# A minibinder against DNA polymerase-3 subunit epsilon

The site on DNA polymerase-3 subunit epsilon from Bacteroidota posed a problem of mixed chemistry. Aromatic, amide and charged side chains lay close together across its loops, helices and strands, so a binder had to cover nonpolar surface while leaving polar groups with partners or access to water.

Target sequence: MNFTAIDFETATGYHPCSVGIVTVQNGVIIDEFVSLIKPPNNEYNPFTIRVHGIYPKDTINAKSFFQVYPEIEKRLKNRVVVAHNESFDRNVLMKTMLLHGLNYEDLNIAAKWECTVKIYKAKGFKPTKLSDCCRQMNIQLNHHEALSDARACAKLYMLK

Starting binder, 82 residues: SEEEEAERANEKLKKEVIEWIKEQIVRIKDLIKQIISDLKRDGYVTEETYKKIQLVGIITEFVISLSIAIENGENLIPVFDH

Co-folded model of the target and the binder:
Amino acid sequence: MNFTAIDFETATGYHPCSVGIVTVQNGVIIDEFVSLIKPPNNEYNPFTIRVHGIYPKDTINAKSFFQVYPEIEKRLKNRVVVAHNESFDRNVLMKTMLLHGLNYEDLNIAAKWECTVKIYKAKGFKPTKLSDCCRQMNIQLNHHEALSDARACAKLYMLK
Amino acid sequence: SEEEEAERANEKLKKEVIEWIKEQIVRIKDLIKQIISDLKRDGYVTEETYKKIQLVGIITEFVISLSIAIENGENLIPVFDH
Repeated sequence: MNFTAIDFETATGYHPCSVGIVTVQNGVIIDEFVSLIKPPNNEYNPFTIRVHGIYPKDTINAKSFFQVYPEIEKRLKNRVVVAHNESFDRNVLMKTMLLHGLNYEDLNIAAKWECTVKIYKAKGFKPTKLSDCCRQMNIQLNHHEALSDARACAKLYMLK
Repeated sequence: SEEEEAERANEKLKKEVIEWIKEQIVRIKDLIKQIISDLKRDGYVTEETYKKIQLVGIITEFVISLSIAIENGENLIPVFDH
């Protein structure tokens, strides 16, 4: 199996404040990437902070999405992309790329990504939140940490 | 039941989000006043004024998105906890 798993944490709206990316080649994790991202105007809403624990003070000096994007592009381009609830992370990526004048089609990836929520629902899992799937599959998770979430997603996809 | 607990949590979150939206509307009004004042002072859009305009855009975009979700009776928990 050759694919890339990705997870975003958002500050407010679709604007990411963290990204985790796990690259799998021949069924083996060969690379892991994580970065904080400074959202536009370093703006947060309190409800996302409550979920992921990333605060404005954590990202005040972080790279912008545009500055992180080369690391994202090289790991996603021409790859099968996987996410847990893929429509969420795909919307984050597409809208944020559009905001920064970046062309999503240049990534040459599928219009719909591989979705571990859909895969595990089809296997009869209920509920299918990341933490629930990981518990049932005995995968260790530090939930709402982008790299840990991306790694868990990669493991779920390999075990499908 | 877990379904009843989830509904109660969603209703509590909805109430908090509505109060937060009201606060953001006040914040938007204040930012617009500041932008008008800056423009009268400077006669053009400085980088600092542009950031205020940008911030109005960011806040408004999300307030509209949340308002639509609430009007449609959507579950708000997944909006923040994916």

All structures and binding outcomes described here were estimated by computation, and none was measured.

In the starting model, the binder's first helix set L13, E16, V17 and W20 against target F47, with salt bridges from E16 to target R50 and from R27 to target E43. The second helix lay along target loops, and the tail reached target F47, V51, H144, F8 and F88. Each step made one swap in the template, meaning the best design up to that point.

1. When introduced into this binder, I59R severely impaired predicted binding. I59, on the second helix, had only grazed target E43, and with arginine there the binder could not be placed with confidence. A positive charge near a glutamate might look attractive, but the long side chain perhaps found no room to pair with it. The starting design remained the template.

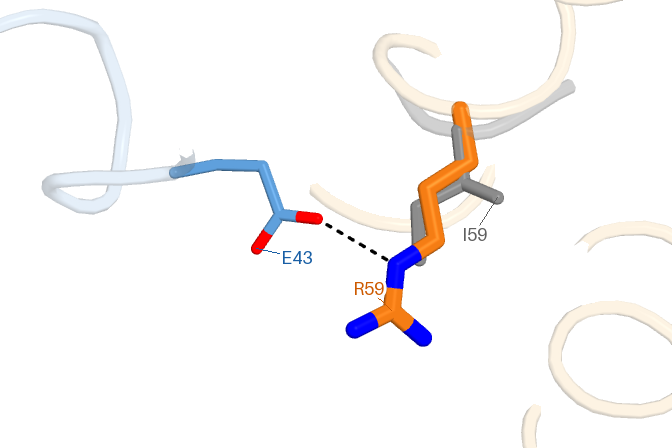
I59R near target E43, with the old side chain in gray, the new one in orange and the target residue in blue. Each close-up shows one of several predicted models, with close polar atoms joined by dashes; the text counts only contacts that most of the models share.

2. L39I was expected to improve binding. Neither leucine nor isoleucine at this first-helix position made a lasting contact with the target, and elsewhere binder F62 lost its packing against target N45. The contacts did not explain the gain, although the branched side chain may have adjusted how the binder's helices sat together. The swap was carried forward.

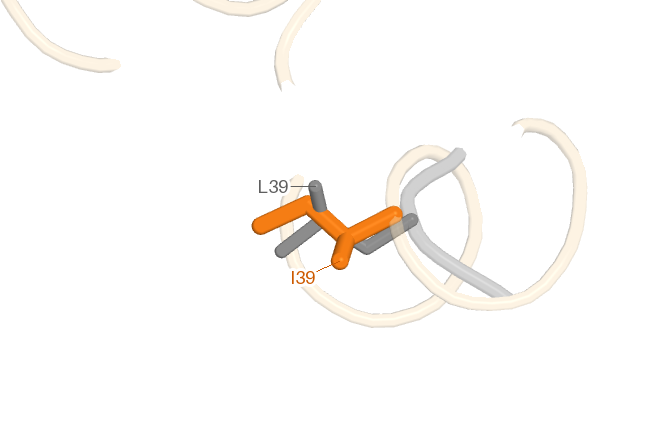
L39I, with no target residue close enough to be drawn.

3. For I59T, the prediction was much weaker binding than the template's. Threonine brushed target E43 just as isoleucine had, but neighbouring binder I58 no longer rested on target N41. Threonine keeps the branching of isoleucine while being smaller and more polar, which suggested that nonpolar bulk here supported the adjacent contacts. I59 stayed.

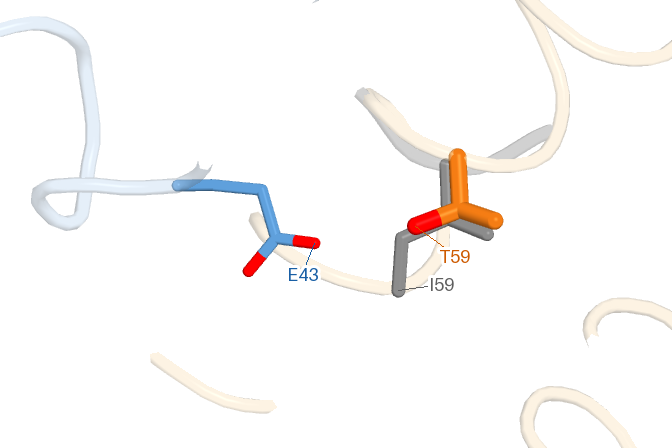
I59T beside target E43.

4. Placed in the template, R27L sharply reduced modelled binding. R27 had reached from the first helix to form a salt bridge with target E43, and the leucine variant gave no reliable bound arrangement. Leucine has neither the charge nor the reach of arginine, so loss of that pairing was the likely cause. The swap was dropped.

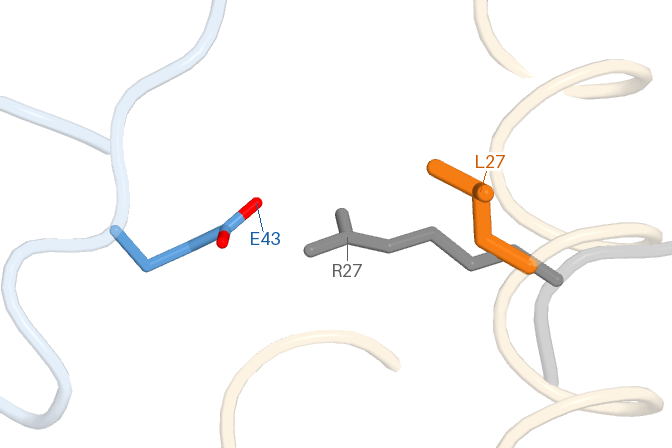
R27L and target E43, with the variant laid onto the earlier design's pose.

5. Q54E was predicted to strengthen binding. This second-helix residue made only glancing contact with target N41, both before and after. The swap added a negative charge with little change in shape, so an electrostatic effect was possible, but no new contact accounted for the result. E54 joined I39 in the template.

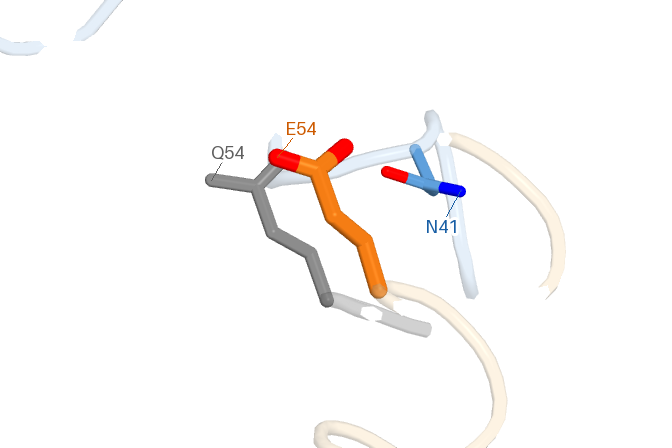
Q54E next to target N41.

6. The computed call on R27M was far weaker binding than the template's. The salt bridge from binder R27 to target E43 was again removed, and the model could not settle on a placement. Methionine is longer and more flexible than leucine but equally uncharged, so the two swaps together pointed to arginine's charged end as the part that mattered. R27 was retained.

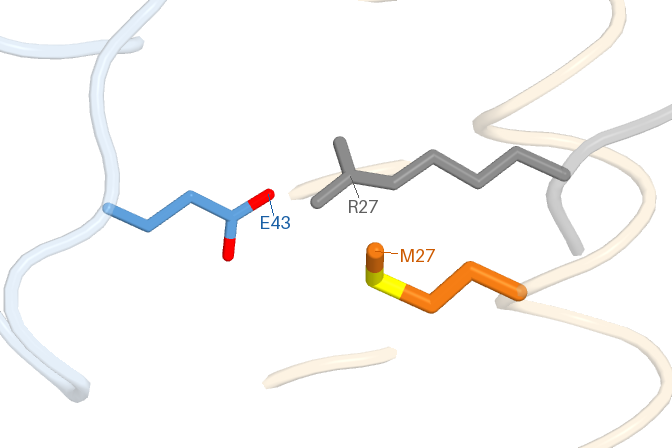
R27M shown with target E43.

7. Introducing L55N greatly impaired predicted binding. In the template, L55 on the second helix lay against target E43, whereas the variant yielded no trustworthy complex. Leucine can cover the nonpolar stem of a glutamate. Asparagine, though similar in size, probably made a poor substitute because its amide is costly to remove from water. The template kept L55.

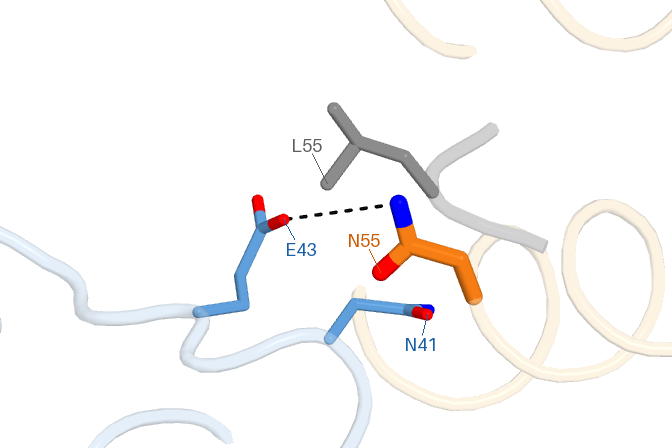
L55N with target N41 and E43.

8. E54K was expected to weaken binding substantially. Binder E54 had only skimmed target N41, yet with lysine the binder's position on the target became uncertain. So slight a contact could hardly explain the loss. Reversing the charge may have disturbed the local electrostatics, perhaps through repulsion from binder K51 one helical turn away. E54 remained.

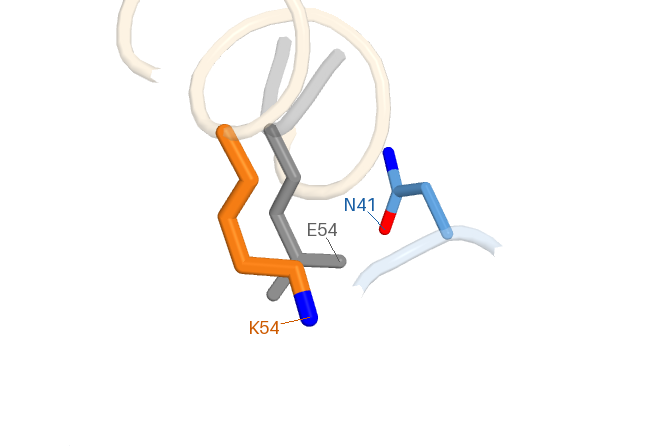
E54K beside target N41.

9. For F62V, the prediction was improved binding relative to the template. F62 on the second helix had leaned on target G13, while valine sat against target T12 instead, and binder L55 regained a contact with target N41 that it had made in the starting design. The compact side chain plausibly let the helix settle better along these loops. V62 was carried forward.

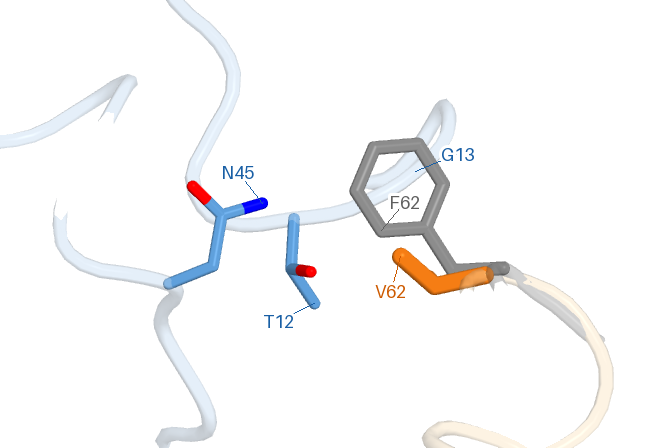
F62V among target T12, G13 and N45.

10. In this new template, V62A impaired modelled binding. Alanine scarcely reached target T12, where valine had packed, and binder L55 lost its hold on target N41. Binder E61 gained a hydrogen bond to target H15, evidently without making up the difference. A lone methyl group seemed too small for the space, and valine stayed.

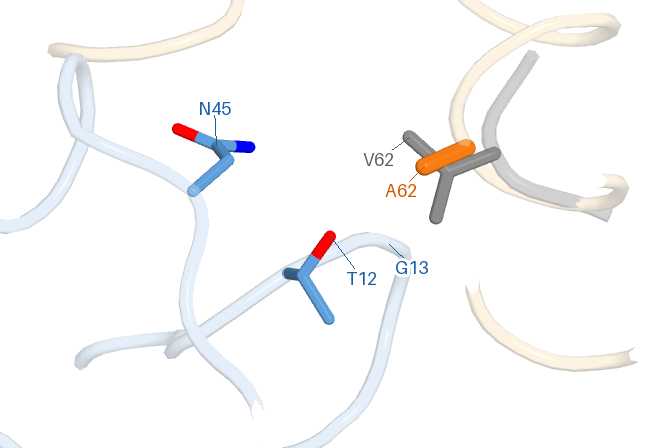
V62A with target T12, G13 and N45.

11. L13N was predicted to weaken binding severely. L13 had been one of the first-helix side chains gathered around target F47, and asparagine kept no persistent contact with the target. An aromatic ring is well served by hydrocarbon neighbours, so the amide probably left part of it poorly covered. The swap was not kept.

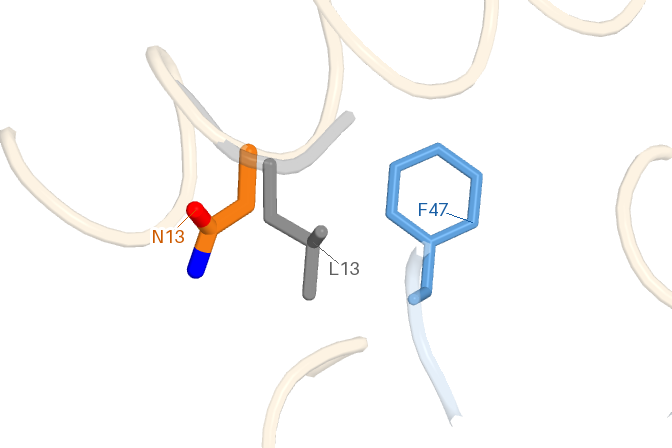
L13N near target F47.

12. The computed call on E54Q was essentially unchanged binding, so the template kept E54. Both binder side chains lay at the fringe of target N41. This swap undid step 5 without a matching loss, which the contacts did not explain. Any advantage of glutamate may have been modest, or may have depended on the phenylalanine then at binder position 62.

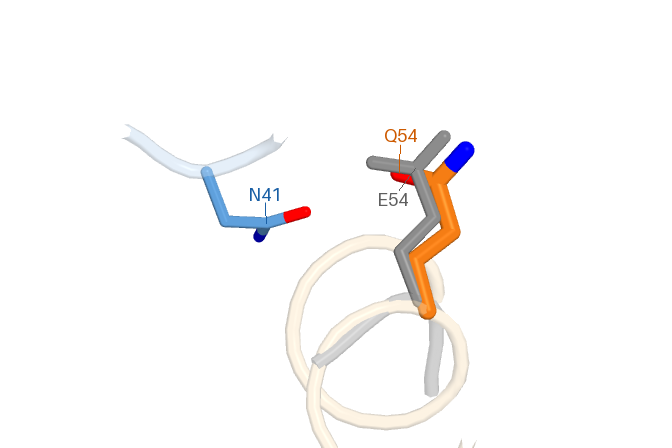
E54Q alongside target N41.

13. When made in the binder's tail, D81A had no appreciable effect on predicted binding. Alanine rested against target V51 as aspartate had. The starting design's hydrogen bond from D81 to target H144 was already absent from the template, so the carboxylate appeared to contribute little by this stage. With nothing gained, D81 stayed.

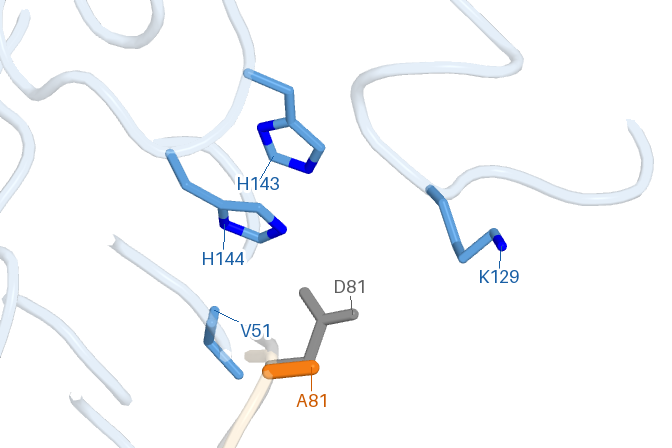
D81A with target V51, K129, H143 and H144.

14. V62I was expected to weaken binding by a wide margin. Valine had fitted against target T12, whereas isoleucine made only marginal contact with target T12, G13 and N45. Size alone was an unlikely explanation, since the larger phenylalanine had been accommodated earlier. The shape of isoleucine may have prevented close seating against the loop. V62 was retained.

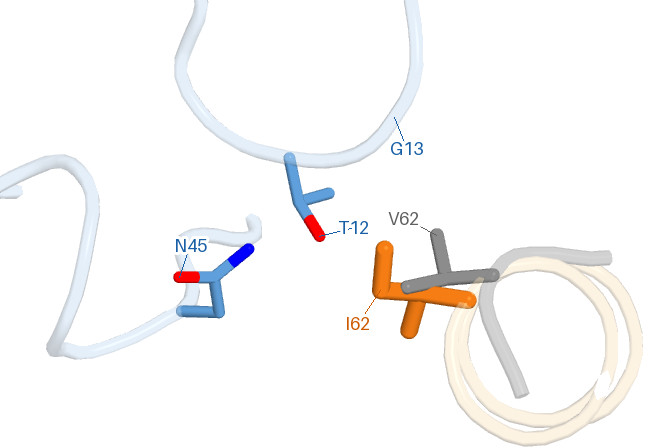
V62I near target T12, G13 and N45.

15. For V17W, the prediction was far weaker binding than the template's. Tryptophan on the first helix still contacted target F47, and the binder's tail even added contacts, with F80 against target T48 and H82 hydrogen bonded to target D7. These changes did not account for the loss, though the bulky ring may have crowded the cluster around F47 and shifted the binder. The swap was discarded.

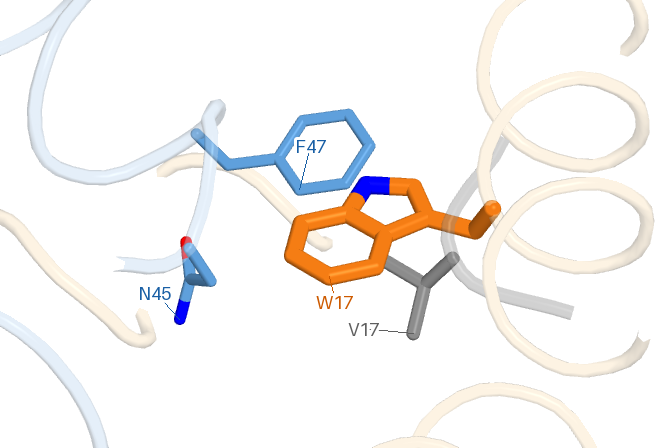
V17W with target N45 and F47.

The best design overall was the template from step 9, which carried L39I, Q54E and F62V. It was predicted to bind far better than the starting design, and its interface was modelled with confidence.

Final sequence: SEEEEAERANEKLKKEVIEWIKEQIVRIKDLIKQIISDIKRDGYVTEETYKKIELVGIITEVVISLSIAIENGENLIPVFDH

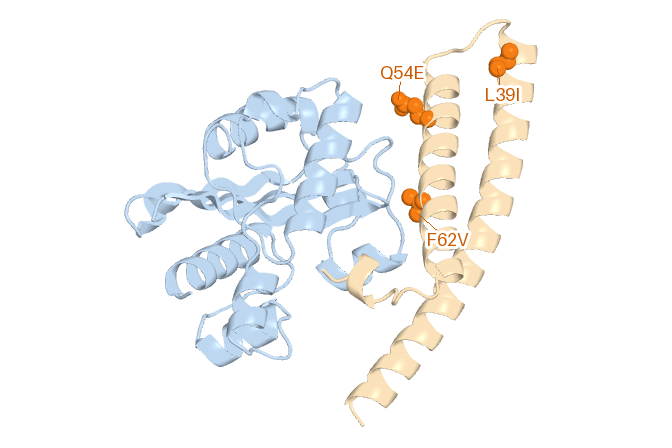
The whole final complex, with the target in pale blue, the binder in pale orange and the side chains that differ from the start as orange spheres.

Taken together, the predictions favored a binder that surrounded target F47 with nonpolar surface and gave target E43 a charged partner. Binder L13, E16, V17, W20 and F80 enclosed the ring, and the models preferred leucine to an amide at position 13 and valine to a bulky aromatic at 17. Binder R27 supplied the salt bridge to E43, which neither uncharged replacement could provide. On the second helix, nonpolar L55 and I58 covered target N41 and E43, with isoleucine preferred next door at 59. Against target T12, valine suited binder position 62 better than alanine, isoleucine or phenylalanine.

The final model also paired binder E16 with target R50, E61 with target Y14, and H82 with target F88 and the backbone of F8, but no swap tested those contacts. Away from the interface, isoleucine was favored over leucine at binder position 39 for unclear reasons. At the margins, position 54 accepted glutamate or glutamine, and 81 accepted aspartate or alanine. The predictions argued against polar replacements at binder positions 13, 55 and 59, lysine at 54, tryptophan at 17, and removing the positive charge at 27.